User: What surface does this antibody Fv cover on its target, a C-type lysozyme inhibitor domain-containing protein from Betaproteobacteria?

Target: MKKTVLSLLAFALAACASVPEGMQKETPMNRVHYRCASGEQIEVRYFPLQGVAVLVREGRTLELQQQVSASGFWYSNGPTSLRGKGQQLTLEIGRMVPIQCEASDD

Starting design: VH: QVKLVESGGGVVQPGRSLRLSCEASGFTFRFFAMHWVRQAPGKGLEWVAVIWDGSSNKYYADSVKGRFTISRDNSKNTVFMQMDSLRAEDTAVYYCHRLYLGPTEVEDYWGQGTLVTVSS VL: DIQMTQSPSTLSASVGDRVTITCRASQFIDNYLAWYQQKPGKAPKLLIYKASNLQSGVPSRFSGSGSETHFTLTISSLQPDDVATYYCQEYYDDKNTFGQGTKVEIK

Backbone model:
């Protein structure tokens, strides 16, 4: 897949959409629900082929780009990061205390 | 299909250098850390090195630190290992390896290995 | 650095036997432990990740347990296809240290 397609995906999702319309049929999307230590529940939509995660919080979406890490995963846009290994997720927002979350079957 | 192919092994005398390559295909190479793992004849697996994204995210086993340098070229989907000051104990099959524990998937990929023999 | 110690080094058992291999970490690694199977002339194959999760395509006779520093791999009923060397590996920090291996044979 060319760099141009990844750029279009990023720009197309910036406003409201989680995935460009033309890519949804060819693009696996994995939805995970998390329960966080703060009491909050969040949803993340992972697009492994595009290296994108969409954080869904309080009806709003935030697109995060995959970063390289050792054996776990890391998605970030700078101020906001999702890090984890498997079912465990740490949500980092700015300088706030990191929020620990775990995948739920719900 | 994911494929990792190592090359650059051979027979060399102690003190000499070799450069190993591992060419990757079937996944988006730039998103993943890459490892080298070696296995001496008749011995167990020994982790050697990892590279994340560049110069500051490289880590080495103590046995090779200062002698081996891991690097990558994302435009060629290739990870390298420059091996300097080779010793007899560096004789091994060298594997390129990727373990990834993603949020919904676990992926484990190995190459077939390339043999390095260091003998006088 | 983390050291991984496996026991036994060699294990000989009959078809149908229950086989247990242990792995001990020199320090806390939570459940970030993998088990690999390696047959002669082949690259290793992942069996178990996060101490107890079975990798896709691995027979259900394989299971893993343990946490923190003490871990086990169990083969509930040894089959001829299970003749191999087994390795544990930690992936807790930047390094991915392997145990020294356990060779499993059929008597």
């Amino acid at each position: 897949m060319k760099k141009t397609v990844l750029s279009l995906l990023a720009f197309a999702l910036a406003a409201c959409a989680s995935v460009p319309e033309g890519m949804q049929k060819e693009t696996p999307m994995n939805r995970v629900h998390y329960r966080c230590a703060s009491g909050e529940q969040i949803e993340v939509r992972y697009f492994p082929l595009q290296g994108v995660a969409v954080l869904v919080r309080e009806g709003r979406t935030l697109e995060l780009q995959q970063q390289v890490s050792a054996s776990g995963f890391w998605y970030s846009n700078g101020p906001t990061s999702l890090r984890g290994k498997g079912q465990q997720l740490t949500l980092e927002i700015g300088r706030m205390v990191p929020i620990q979350c775990e995948a739920s079957d719900d | 299909q994911v494929k990792l192919v190592e090359s650059g092994g051979g027979v060399v005398q102690p003190g000499r250098s070799l450069r190993l390559s591992c060419e990757a295909s079937g996944f988006t190479f730039r998103f993943f850390a890459m490892h080298w793992v070696r296995q001496a004849p008749g011995k167990g697996l020994e982790w050697v090195a990892v590279i994340w994204d560049g110069s500051s995210n490289k880590y080495y086993a103590d046995s090779v630190k200062g002698r081996f340098t891991i690097s990558r070229d994302n435009s060629k989907n290739t990870v390298f290992m420059q091996m300097d000051s080779l010793r007899a104990e560096d004789t091994a099959v060298y594997y390129c390896h990727r373990l990834y524990l993603g949020p919904t998937e676990v992926e484990d990929y190995w190459g077939q290995g390339t043999l390095v023999t260091v003998s006088s | 650095d983390i050291q991984m110690t496996q026991s036994p080094s060699t294990l000989s058992a009959s078809v149908g036997d229950r086989v247990t291999i242990t792995c001990r970490a020199s320090q806390f690694i939570d459940n970030y432990l993998a088990w690999y199977q390696q047959k002669p002339g082949k690259a290793p194959k992942l069996l178990i990740y996060k101490a107890s999760n079975l990798q896709s395509g691995v027979p259900s006779r394989f299971s893993g347990s343990g946490s923190e520093t003490h871990f086990t791999l169990t083969i509930s009923s040894l089959q001829p296809d299970d003749v191999a060397t087994y390795y544990c590996q930690e992936y807790y920090d930047d390094k991915n240290t392997f145990g020294q291996g356990t060779k499993v044979e059929i008597k």

Model: It covers a patch of strands and loops, including the target's Val68 to Phe73 stretch and Lys85 and Gly86. Numbering is sequential along each chain. All structures and binding effects here are computed, not measured in a laboratory.

User: What happens with glutamate in place of heavy Asp53 and histidine in place of heavy Gly102?

Model: This variant is predicted to bind far more weakly. Asp53 originally rests against the target's Val68, and Gly102 grazes its Phe73 and Gly86. The larger side chains may crowd the interface, but no reliable pose emerges and neither change can be blamed alone.

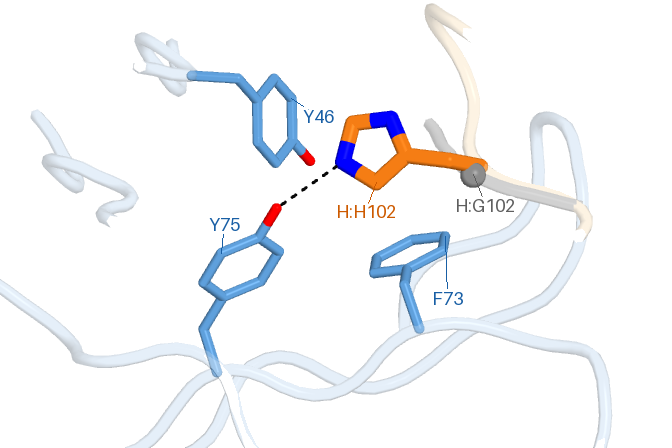
Histidine in place of heavy Gly102 near the target's Tyr46, Phe73 and Tyr75, with the old side chain gray, the new one orange and target residues blue. Each close-up shows one of several predicted models, with close polar atoms joined by dashes; the text counts only contacts that most of the models share.

User: And arginine in place of heavy Tyr100?

Model: Predicted binding is about the same, so the starting design remains the current lead. Tyrosine lies against the target's Gly72 and Phe73, whereas arginine hydrogen-bonds to the Gly72 backbone. Light Tyr91 gains contact with target Ser71 while heavy Asp53 loses target Val68, so the trades may cancel.

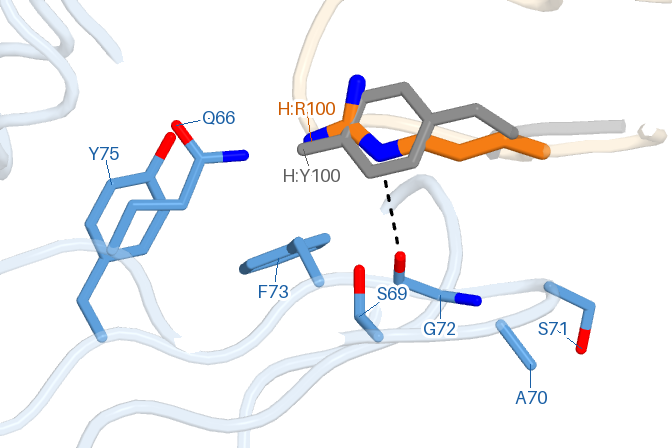
Arginine in place of heavy Tyr100, with the target's Gly72, Phe73 and neighbors.

User: What about glutamate in place of heavy Pro103?

Model: The predicted effect is strongly negative. Proline nestles against the target's Tyr46 and Phe73, and the variant has no dependable placement. A flexible, charged side chain probably suits those aromatic rings poorly.

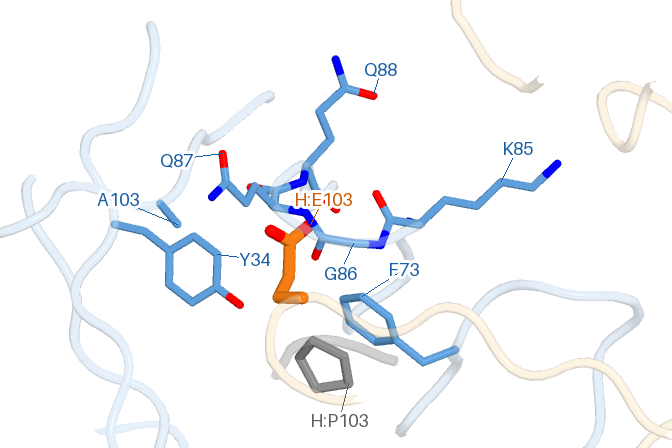
Glutamate in place of heavy Pro103, overlaid on the earlier pose near target Tyr34, Phe73 and Gly86.

User: Proline in place of heavy Leu99?

Model: By the model, it is much less likely to bind, and its position is uncertain. Leucine only brushes the target's Ala70 and Ser71, so its role may be to support the shape of heavy CDR3.

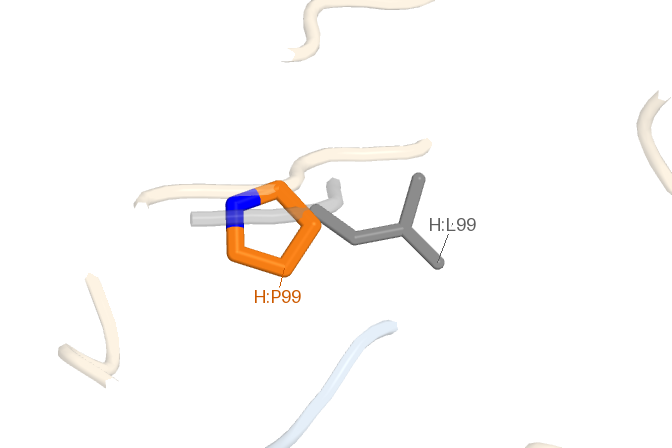
Proline in place of heavy Leu99, overlaid on the earlier pose, with no target residue close enough to draw.

User: How about histidine in place of light Tyr92, with serine in place of light Asp93?

Model: The pair is predicted to bind more tightly and becomes the current lead. Position 92 skims the target's Lys85 before and after, and neither residue at 93 makes a steady contact. The contacts don't explain the gain or show which change matters.

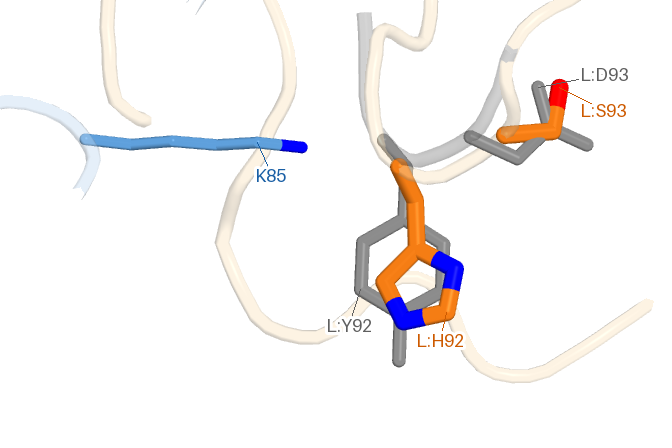
Histidine in place of light Tyr92 and serine in place of light Asp93, with target Lys85.

User: Alanine in place of light Asp94?

Model: Predicted binding is far weaker than the current lead's. Aspartate only grazes the target's Ala70, yet with alanine the model cannot settle on a pose. So slight a contact doesn't account for the loss.

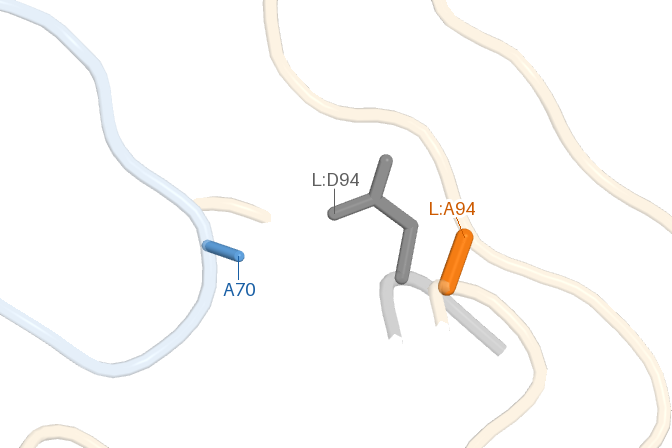
Alanine in place of light Asp94, beside target Ala70.

User: What does aspartate in place of heavy Arg30 do?

Model: The predicted effect is neutral, and the current lead stays. Both residues sit at the fringe, just reaching the target's Val68, which may be why reversing the charge matters little.

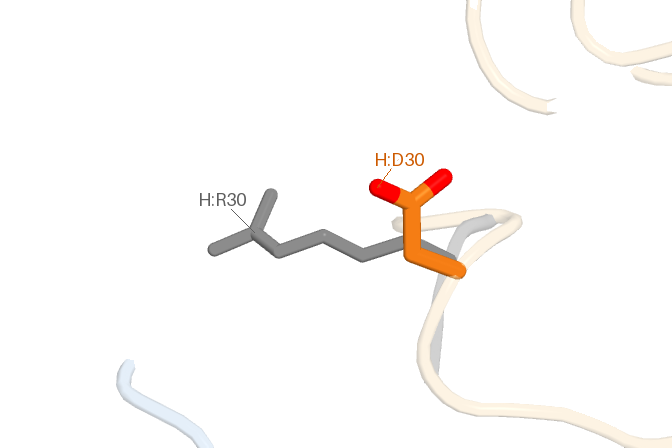
Aspartate in place of heavy Arg30, with no target residue near enough to show.

User: And valine in place of heavy Phe31?

Model: That variant is far less likely to bind, by the model. The phenylalanine ring spans the target's Gln50, Gly51 and Gln66. Valine yields no trustworthy pose, plausibly because it is too short to cover that surface.

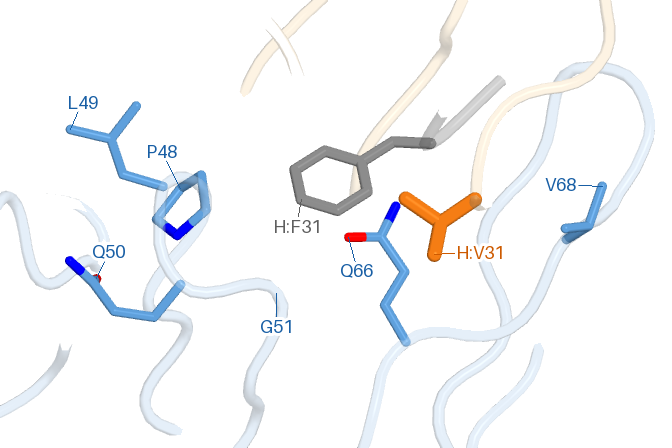
Valine in place of heavy Phe31, with target residues including Gln50, Gly51 and Gln66.

User: Threonine in place of heavy Pro103?

Model: The predicted effect is sharply negative, with the complex left unresolved. Since small, uncharged threonine fares like glutamate, proline's rigid ring probably matters, both for shaping the loop and for fitting the target's Tyr46 and Phe73.

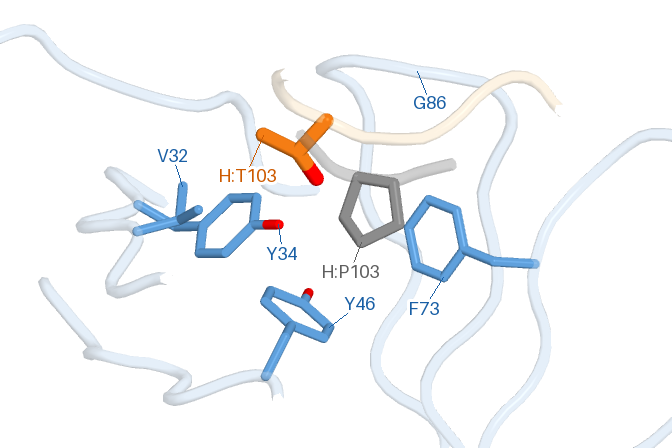
Threonine in place of heavy Pro103, overlaid on the earlier pose near target Tyr46 and Phe73.

User: What about methionine in place of heavy Tyr100?

Model: It is predicted to bind much more weakly. No clear arrangement replaces tyrosine's contact with the target's Gly72 and Phe73. Tyrosine and arginine both end in flat groups able to donate hydrogen bonds, and methionine may suffer for lacking one.

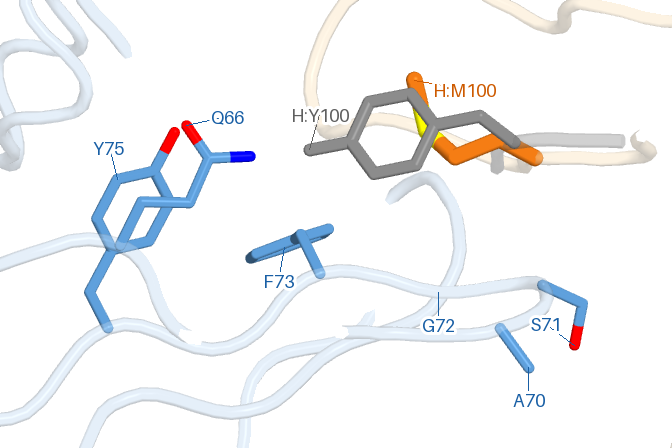
Methionine in place of heavy Tyr100, with the target's Gly72, Phe73 and surroundings.

User: Asparagine in place of heavy Leu99, plus alanine in place of heavy Gly102?

Model: Together they make binding much less likely, by the model, and leave the pose in doubt. The original residues touch the target only lightly, Leu99 at Ala70 and Ser71, Gly102 at Phe73 and Gly86. Either change could disturb the loop.

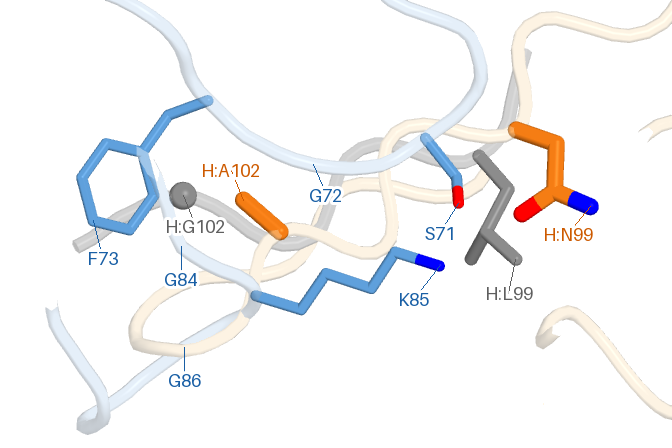
Asparagine in place of heavy Leu99 and alanine in place of heavy Gly102, overlaid on the earlier pose near target Ser71, Phe73 and Gly86.

User: And tyrosine in place of heavy Leu99, with glutamate in place of heavy Tyr100?

Model: The predicted effect is heavily negative, and no convincing complex forms. The pair adds bulk at 99 and removes the ring lying on the target's Gly72 and Phe73, but their effects cannot be separated.

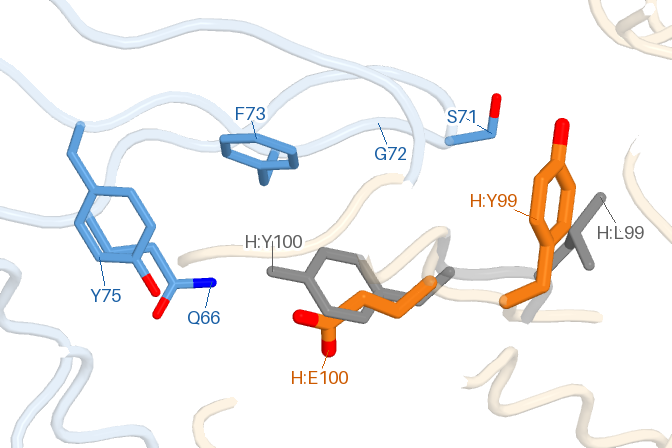
Tyrosine in place of heavy Leu99 and glutamate in place of heavy Tyr100, overlaid on the earlier pose near target Ser71, Gly72 and Phe73.

User: How does phenylalanine in place of light Asn96 fare?

Model: It is more likely to bind, by the model, and becomes the current lead. Asparagine has no steady target contact, while phenylalanine reaches the target's Ser71. Heavy His35 also gains a hydrogen bond to the target's Ala70 backbone. The ring may fill a gap and seat that loop better.

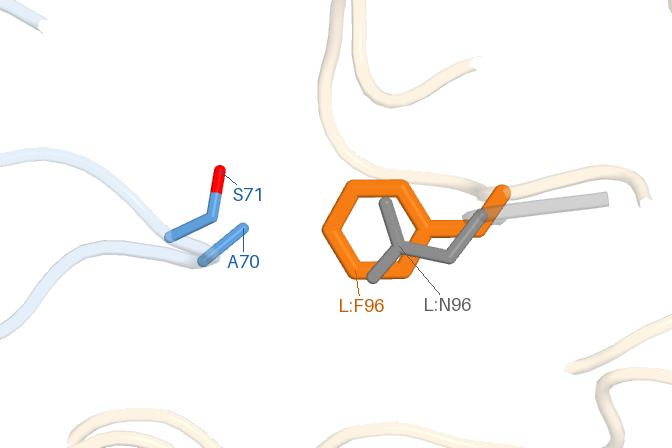
Phenylalanine in place of light Asn96, with target Ala70 and Ser71.

User: Phenylalanine in place of heavy Tyr100, with isoleucine in place of heavy Leu101?

Model: This variant is predicted to bind more weakly, so it is set aside. Phenylalanine keeps the contacts with target Gly72 and Phe73. Isoleucine retains leucine's backbone hydrogen bonds to target Ser71 and Gly86 and its contact with Lys85, but stops packing against Ser71. That loss or the missing tyrosine hydroxyl may outweigh a new backbone bond between heavy Gly102 and target Gly86.

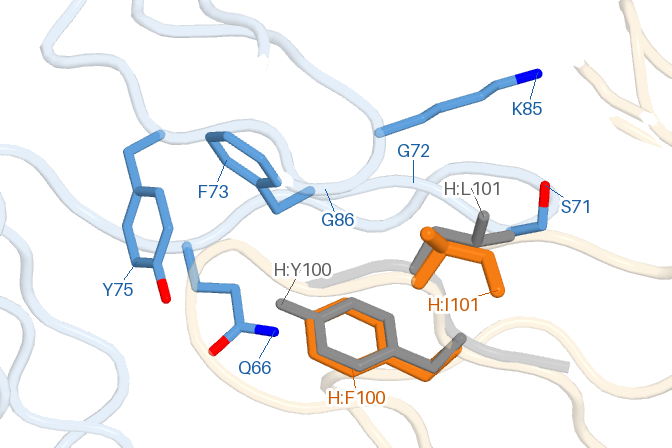
Phenylalanine in place of heavy Tyr100 and isoleucine in place of heavy Leu101, with target residues including Ser71, Phe73 and Lys85.

User: What about asparagine in place of heavy Gly102?

Model: The model makes it far less likely to bind and cannot place it reliably. Glycine just skirts the target's Phe73 and Gly86. All three variants replacing it fare badly, this one with no other change, suggesting little room or a bend that needs glycine.

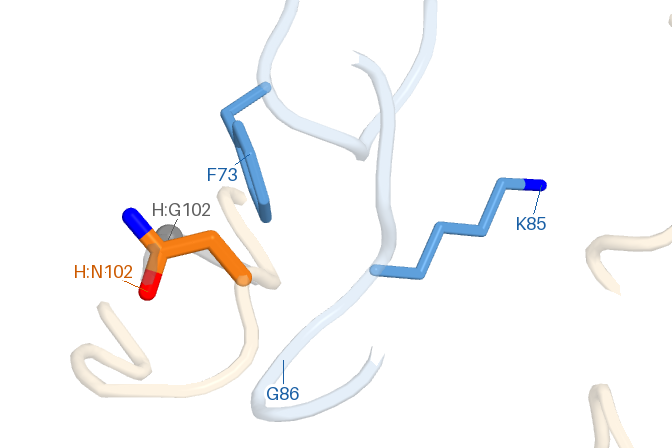
Asparagine in place of heavy Gly102, overlaid on the earlier pose near target Phe73, Lys85 and Gly86.

User: And leucine in place of heavy Trp52?

Model: The predicted effect is positive, making this the current lead. Leucine covers the same target residues, Val68, Ser69 and Ala70, and light Tyr91 gains contact with target Ser71. The smaller hydrophobic side chain may let that loop settle closer.

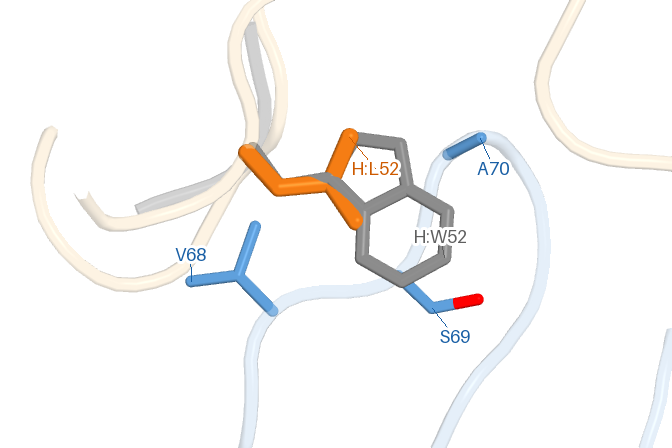
Leucine in place of heavy Trp52, with target Val68, Ser69 and Ala70.

User: Which design is best overall?

Model: That one, which carries heavy Leu52 and light His92, Ser93 and Phe96. It is predicted to bind far more tightly than the start, with a confidently modelled interface.

Final design: VH: QVKLVESGGGVVQPGRSLRLSCEASGFTFRFFAMHWVRQAPGKGLEWVAVILDGSSNKYYADSVKGRFTISRDNSKNTVFMQMDSLRAEDTAVYYCHRLYLGPTEVEDYWGQGTLVTVSS VL: DIQMTQSPSTLSASVGDRVTITCRASQFIDNYLAWYQQKPGKAPKLLIYKASNLQSGVPSRFSGSGSETHFTLTISSLQPDDVATYYCQEYHSDKFTFGQGTKVEIK

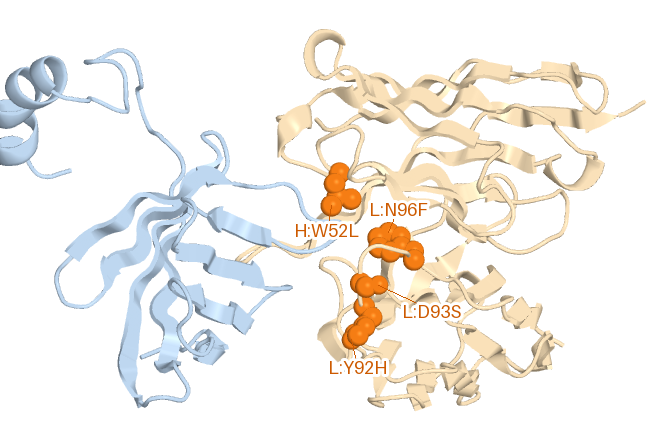
The final complex, with the target pale blue, the binder pale orange and side chains differing from the start as orange spheres.

User: So what does this target want from a binder?

Model: The predictions favor close packing around its Val68 to Phe73 stretch, with leucine at heavy 52, phenylalanine at light 96 and tyrosine or arginine at heavy 100. Heavy Leu101 anchors the backbone to target Ser71 and Gly86, heavy Pro103 fits against target Tyr46 and Phe73, and heavy Phe31 covers target Gln50, Gly51 and Gln66. Light Tyr32, Lys50, Tyr91 and His92 surround target Lys85.

They also favor keeping heavy Leu99, heavy Gly102 and light Asp94 despite their slight contacts, while heavy 30 tolerates either charge. The changes to avoid are shrinking heavy Phe31, putting methionine at heavy 100, and replacing the glycine or proline that probably shapes heavy CDR3.